Designing a minibinder against a Micromonospora hydrolase

A phenylalanine on one of the target's strands is the landmark of this site, met by both a helix and a strand of the starting binder. The target is an alpha/beta fold hydrolase from Micromonospora, possibly a single domain of it, and the binder has 77 residues.

Target sequence: MTKIDINGAQLAYDESGTGTAVVLLHAGIADRRMWRGQIPALAQRHRVIALDLRGYGDSELPPAPFAHHDDVIGLLDALGIEQAALVGCSFGGRVAVDTALAHPERVSALALFGAPVSGNEWSEETEQLWDELVGDVDPEDFAATAAGEVRFWVVGPRTAGRSPPSRR

Starting binder: MLSFDLDQILELVKLYFGASSEEDKKEIEEREGVTITYVESDKFYVVNIEKKNPDGSYDNVLLIFKKEFYDLPFEEQ

Structure prediction before any mutation:
């Protein structure tokens, strides 16, 4: 475990492995330790950083205004990481989405565990991400997925290229 | 199994989208106990992987890859 000063707070993180950077963002009821079962395999091919979000685990909570996505960017800057894949669970997924929306050039991919259940239940941030990243795909066709994704997800390629059409 | 093993998820994505037929893709889903759905746009690959738990609940991971940084073996390109 390492601590580092980010945006005026001491934030704790674990770091393992080398290669392309992957930042792991924990659920709101957890801390960085929720990822311990995942890190050994992932670190074989990636530089894996598991952050305690401000006010969680071993990270400080100073009485100053902040945003979690600013802390994620501050961490990337402090570690010399130009782009990273962000992995988030629940609340950490919202932080990952906020980071990607605010700083799209710093985020190469998202992996969102426990994504919202439907288009009507997508968070505002996730809907903004959908509109900016996926574009002309109807989010109701895709976003209804979180509540019963196998049953509601009717998805096909939207490009002129070919795809396996029989999957739908 | 309930899995947050992202490295295995990424290998699964590569295996699935590298398969040459729908029959092979279905076999991969059955073997791994998952359902994979996807969409792509001009700039992104968007993939969902869902796994049913023994208690009847579902776990999922939603993956969004920028085409600028990732080549998946999709036939759209």
């Amino acid at each position: 475990m390492t601590k580092i000063d980010i945006n005026g707070a001491q934030l704790a993180y674990d770091e393992s492995g080398t290669g392309t950077a992957v930042v792991l963002l924990h659920a709101g009821i957890a801390d960085r330790r929720m990822w311990r079962g995942q890190i050994p395999a992932l670190a074989q091919r990636h530089r894996v950083i598991a952050l305690d979000l401000r006010g969680y685990g071993d990270s400080e909570l100073p009485p100053a205004p902040f945003a979690h996505h600013d802390d994620v960017i501050g961490l990337l800057d402090a570690l010399g990481i130009e782009q990273a894949a962000l992995v988030g669970c629940s609340f950490g997924g919202r932080v990952a989405v906020d980071t990607a929306l605010a700083h799209p050039e710093r985020v190469s991919a998202l992996a969102l565990f426990g994504a919202p259940v439907s288009g009507n239940e997508w968070s505002e941030e996730t809907e903004q991400l959908w509109d900016e990243l996926v574009g002309d795909v109807d989010p109701e066709d895709f976003a209804a997925t979180a509540a019963g994704e196998v049953r509601f997800w009717v998805v096909g390629p939207r490009t002129a290229g070919r795809s396996p059409p029989s999957r739908r | 199994m309930l899995s947050f093993d992202l490295d295995q998820i990424l290998e699964l994505v590569k295996l699935y989208f590298g398969a040459s037929s729908e029959e092979d893709k279905k076999e991969i889903e059955e073997r791994e106990g998952v359902t994979i759905t996807y969409v792509e746009s001009d700039k992104f690959y968007v993939v969902n992987i869902e796994k049913k738990n023994p208690d009847g609940s579902y776990d999922n991971v939603l993956l969004i890859f920028k085409k600028e940084f990732y080549d998946l073996p999709f036939e759209e390109q």

All structures and binding effects here are computed estimates that would need confirming by experiment.

The landmark is target F113, which touches binder I9 and V61. The binder's third strand pairs with the target backbone, N60 with G114, L62 with L112, I64 with L110 and K66 with S108. Each step changes the incumbent, the best design so far, and is judged against it.

Step 1. F4M changes a binder loop residue that only grazes target Q38 and F113. The model expects binding to rise. The binder shifts, and M4 makes a backbone hydrogen bond to Q38. Any residue has that backbone, so the flexible methionine probably helps indirectly, by letting the loop settle. This variant becomes the incumbent.

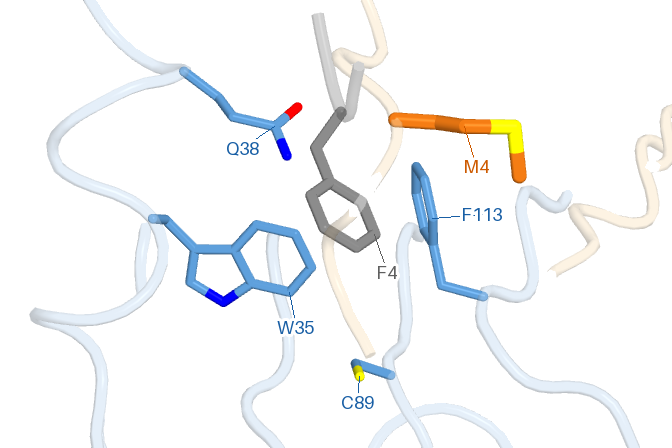
F4M with target W35, Q38, C89 and F113, showing the old side chain in gray, the new one in orange and target residues in blue. Each close-up shows one of several predicted models, with close polar atoms joined by dashes; the text follows the consensus of the predictions, so the two can differ.

Step 2. K52N alters a position in the binder's second strand that has no lasting contact with the target. When it is applied, predicted binding stays about level. N52 finds no partner either. The binder moves and loses the M4 bond to Q38, which suggests that this bond is dispensable. The incumbent stays.

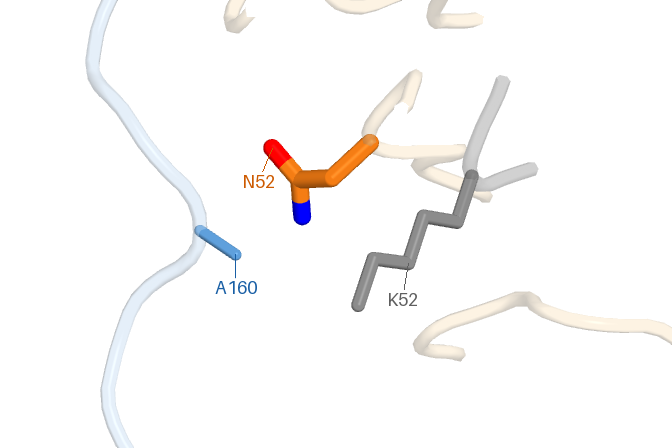
K52N with target A160.

Step 3. L6M changes a residue of the binder's first helix that rests against target L42, V87 and F113 and bonds through its backbone to Q38. The change seems neutral for predicted binding. M6 keeps those contacts and reaches A111, while binder D5 gains contact with Q38 and the M4 bond goes. This greasy patch apparently accepts either nonpolar side chain. L6 is retained.

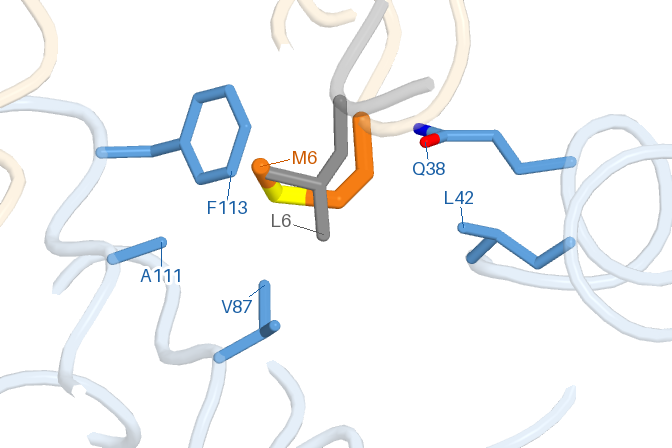
L6M with target Q38, L42, V87, A111 and F113.

Step 4. In E40D/E50A/N60I/Y70I, the two binder glutamates just brush target V155 and A146, respectively. N60 pairs with G114 and touches V117, and Y70 lies on S108 and A109. Computationally, the variant binds far less well than the incumbent. It has no reliable placement, so there are no new contacts to read. Branched isoleucines near both ends of the paired strand may fit poorly, but no one change can be blamed. All are dropped.

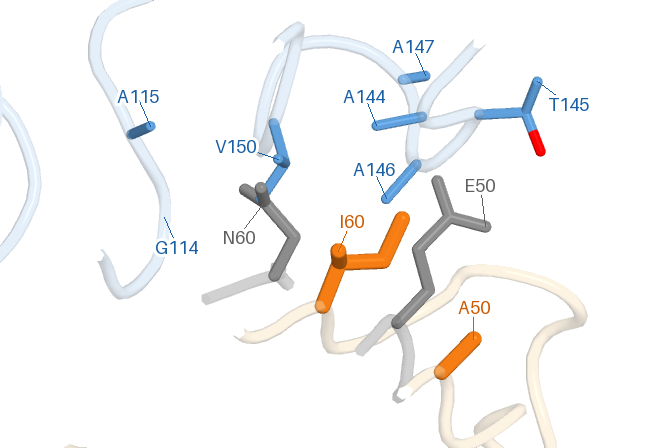
N60I and E50A with target residues including G114, A115, T145 and A146.

Step 5. N60D, alone, alters the binder residue that pairs with target G114 and touches V117. With it in place, the binder is predicted to bind worse. The backbone bond survives, but the V117 contact goes. As the binder shifts, L2 gains Q38, while M4 loses its bond to Q38, V39 leaves V137 and V61 leaves A111. Aspartate has nearly the shape of asparagine, so the likely cost is a charge beside nonpolar surface and backbone carbonyls. N60 stays.

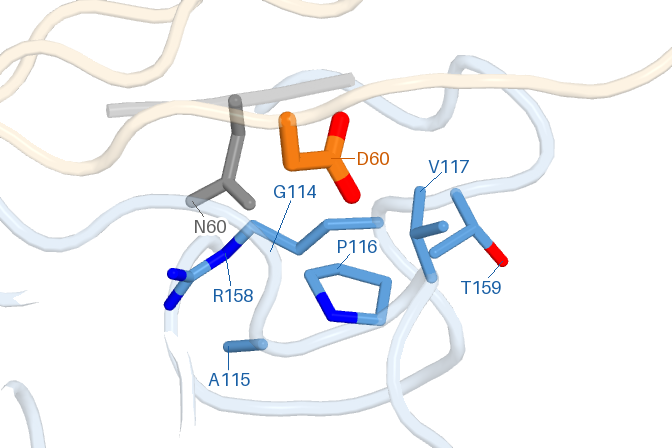
N60D with target G114, A115, P116, V117, R158 and T159.

Step 6. V61F replaces a valine in the binder's third strand that sits against target A111 and F113. The prediction is a large loss of affinity. No trustworthy complex emerges. Valine is compact and favors strands, and a phenyl ring here probably crowds the target enough to disrupt the backbone pairing on either side. The change is discarded.

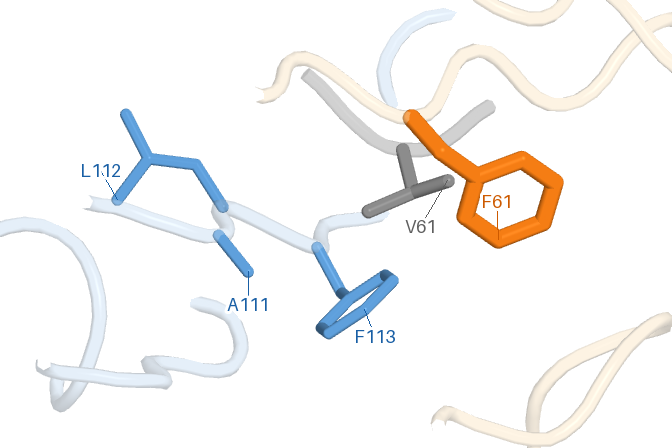
V61F with target A111, L112 and F113.

Step 7. L2R/L6M/D42Y/L62Y begins with binder L2, which touches target M34, W35 and F113, and L6, which covers L42, V87 and F113. D42 sits near the like charge of D136, while L62 pairs with L112 and touches F142. For this set, the model expects binding to fall sharply. The binder's position becomes uncertain. L6M is tolerated alone, so suspicion falls on the others, perhaps the arginine on a nonpolar patch or the bulky tyrosine in the paired strand. The incumbent stands.

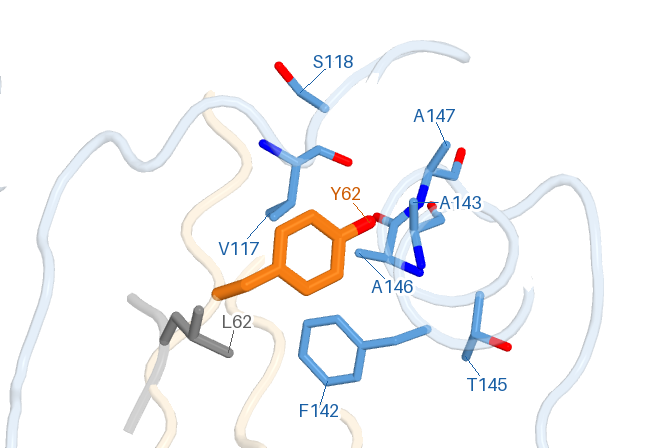
L62Y, with the variant laid onto the earlier design's pose, near target V117, F142, T145 and A146.

Step 8. E50S/N60A/F69Y/Y70F changes binder E50, which skims target A146, and N60, at G114 and V117. It also swaps the rings of F69, on Q83 and S108, and Y70, on S108 and A109. When these are applied, the predicted hold on the target weakens greatly. No dependable arrangement is found, so contacts cannot explain the loss. Every replacement of N60 has accompanied a decline, although here the relocated ring hydroxyl or the loss of E50 could also matter. Nothing is kept.

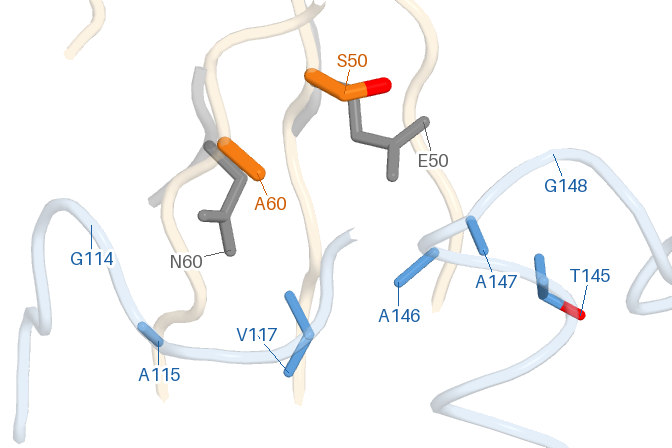
N60A and E50S, with the variant laid onto the earlier design's pose, near target G114, V117, T145 and A146.

Step 9. In D5T/V39K/N48L/S57T, binder D5 is marginally in touch with target Q38, V39 lies against W130 and V137, N48 meets F142, and S57 has no regular partner. Together the changes seem to help predicted binding. T5 settles against Q38, and K39 rests on W130 while forming a salt bridge with E127. L48 only grazes W122, and T57 remains free. The binder shifts, losing the contacts of L2 with W35, M4 with Q38 and V61 with A111, and bringing K14 near the like charge of R45. Lysine plausibly suits its place, with a hydrocarbon stem for the tryptophan and a charged tip for the acid, but its share is not isolated. This is the new incumbent.

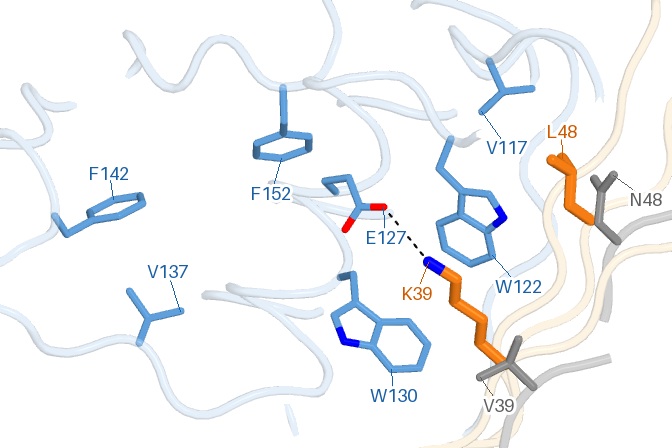
V39K and N48L with target residues including W122, E127, W130, V137 and F142.

Step 10. T35Y changes a position in the binder's first strand that makes no consistent target contact. Computationally, the variant binds comparably to the incumbent. Y35 also lacks a partner, though a shift brings binder I64 against target L133. A larger side chain presumably offers little where it does not engage the target. The change is set aside.

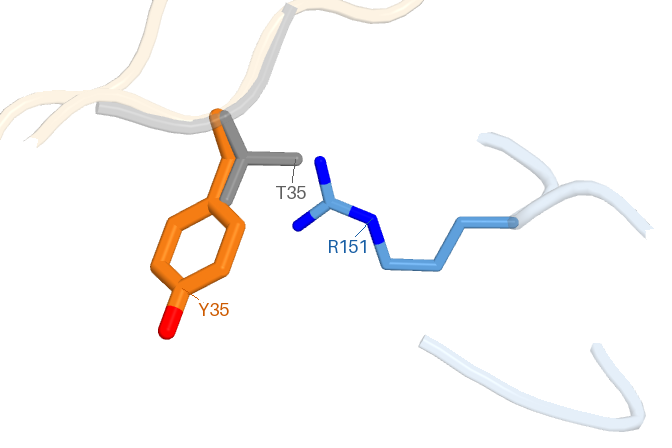
T35Y, with the old binder laid onto the new pose, near target R151.

Step 11. T35K/Y38F/F44Q/F65L involves two binder residues that do not engage the target, T35 and Y38, along with F44, which lies on target L133 and V134, and F65, which brushes S108 and A109. With these in place, the binder is predicted to bind better. K35 and F38 remain out of contact, Q44 just reaches P139 and F142, and L65 brushes the same pair as before. Elsewhere, binder L48 and L62 gain contact with W130, while M1 leaves C89. The benefit may be indirect, with the binder's sheet fitting more closely around the tryptophan. All four changes pass into the incumbent.

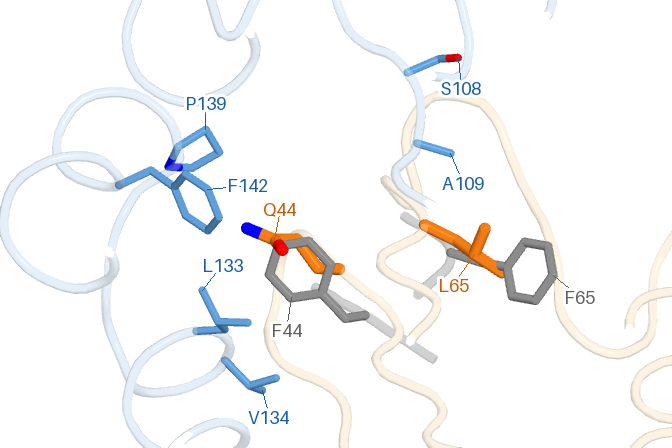
F44Q and F65L with target S108, A109, L133, V134, P139 and F142.

Step 12. In T5L/K35V/V46M/K66N, binder T5 touches target Q38, K35 is free and V46 lies on W130. K66 pairs with S108 and also hydrogen bonds to the backbone of P104 and V107. The variant brings a large predicted loss of affinity. L5 adds A41, V35 stays free and M46 keeps W130. N66 retains the S108 pairing but loses both other bonds, probably because asparagine is too short. The binder also shifts, so that I64 gains W153 while L6 leaves F113 and D7 leaves A41. K66N is a reasonable suspect, though untested alone. The set is rejected.

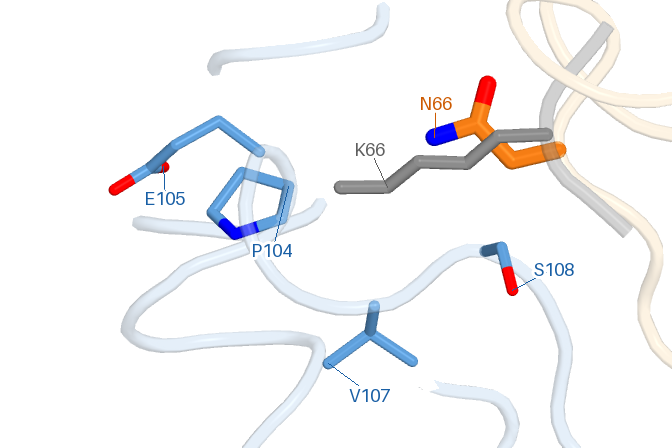
K66N with target P104, E105, V107 and S108.

Step 13. T37M/V46D/E50F/L62I changes three binder residues that touch target W130, namely T37, V46 and L62, the last also lying against L112. E50 skims W122, S123 and T126. The model expects binding to fall steeply. M37 keeps W130 and F50 gains V117 and T126, but D46 merely grazes T145, and I62 keeps only its backbone bond to L112. Losing nonpolar cover on W130 and L112 likely outweighs the new contacts. The incumbent is unchanged.

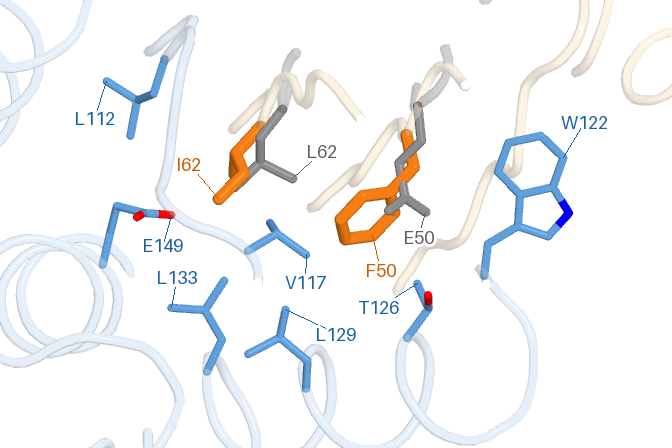
L62I and E50F with target residues including L112, V117, W122 and T126.

Step 14. In K39R/E40S/K66P/F69V, binder K39 lies along target W130 and V134, its salt bridge now made with D131, and E40 is free. K66 bonds to P104, V107 and S108, and F69 covers Q83 and S108. When the changes are applied, computed binding weakens drastically. The binder has no credible position. Proline lacks both a backbone NH and lysine's long, charged arm, so it could undo the bonds at this end of the strand, although the other changes may contribute. None is carried forward.

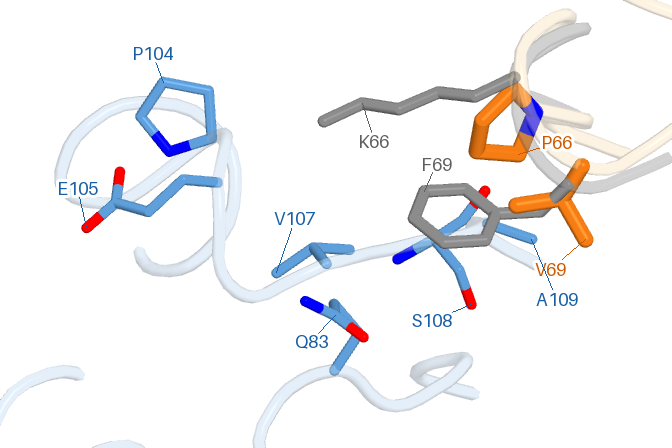
K66P and F69V, with the variant laid onto the earlier design's pose, near target Q83, P104, V107 and S108.

Step 15. Y58H replaces a binder ring that rests on target G119 and N120. It seems to leave predicted binding much the same. H58 holds no steady contact. As the binder shifts, K39 trades D131 for D141, Q44 bonds to the backbone of L133, and L48 leaves W130. Either these exchanges balance or the tyrosine contributes little. Y58 stays.

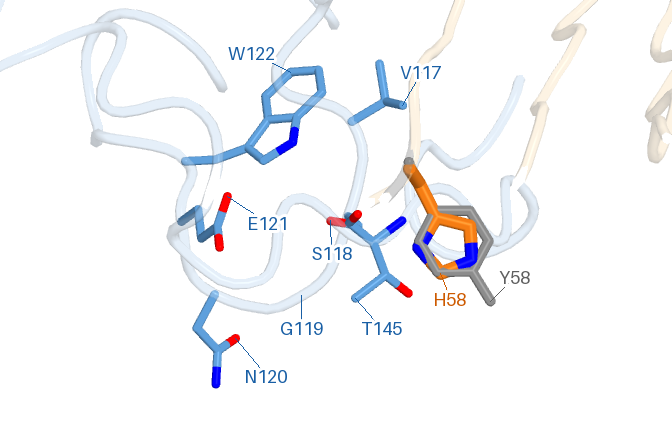
Y58H with target residues including G119, N120, E121 and W122.

The best design overall is the incumbent from step 11, which carries F4M, D5T/V39K/N48L/S57T and T35K/Y38F/F44Q/F65L. It is predicted to bind far better than the start, with a confidently modelled interface.

Final binder: MLSMTLDQILELVKLYFGASSEEDKKEIEEREGVKITFKESDKQYVVLIEKKNPDGTYDNVLLILKKEFYDLPFEEQ

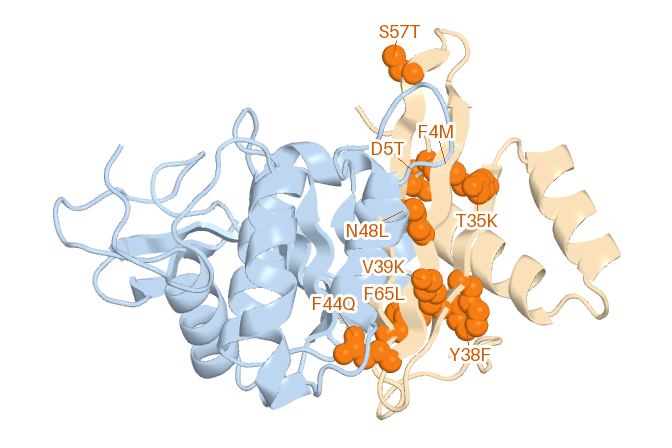
The whole final complex, with the target in pale blue, the binder in pale orange and the side chains that differ from the start as orange spheres.

For this target, the predictions favor a binder strand that pairs with S108, L110, L112 and G114. Along that strand they favor neutral asparagine at binder position 60, compact valine at 61 and, less certainly, leucine at 62 and a long lysine at 66. Binder L2, L6, I9 and V61 give target F113 nonpolar cover, with methionine also acceptable at 6. Target W130 is surrounded by binder T37, V46, L48, L62 and the stem of K39, whose tip can reach a nearby acid. Binder F69 and Y70 complete the interface around target S108.

The clearest things to avoid, by these predictions, are a bulky ring at binder position 61 and a negative charge at 60. Combined changes also caution against an acid at 46, arginine at 2, and a short side chain or proline at 66. Single changes at 35 and 52, which have no steady target contact, bring no predicted gain.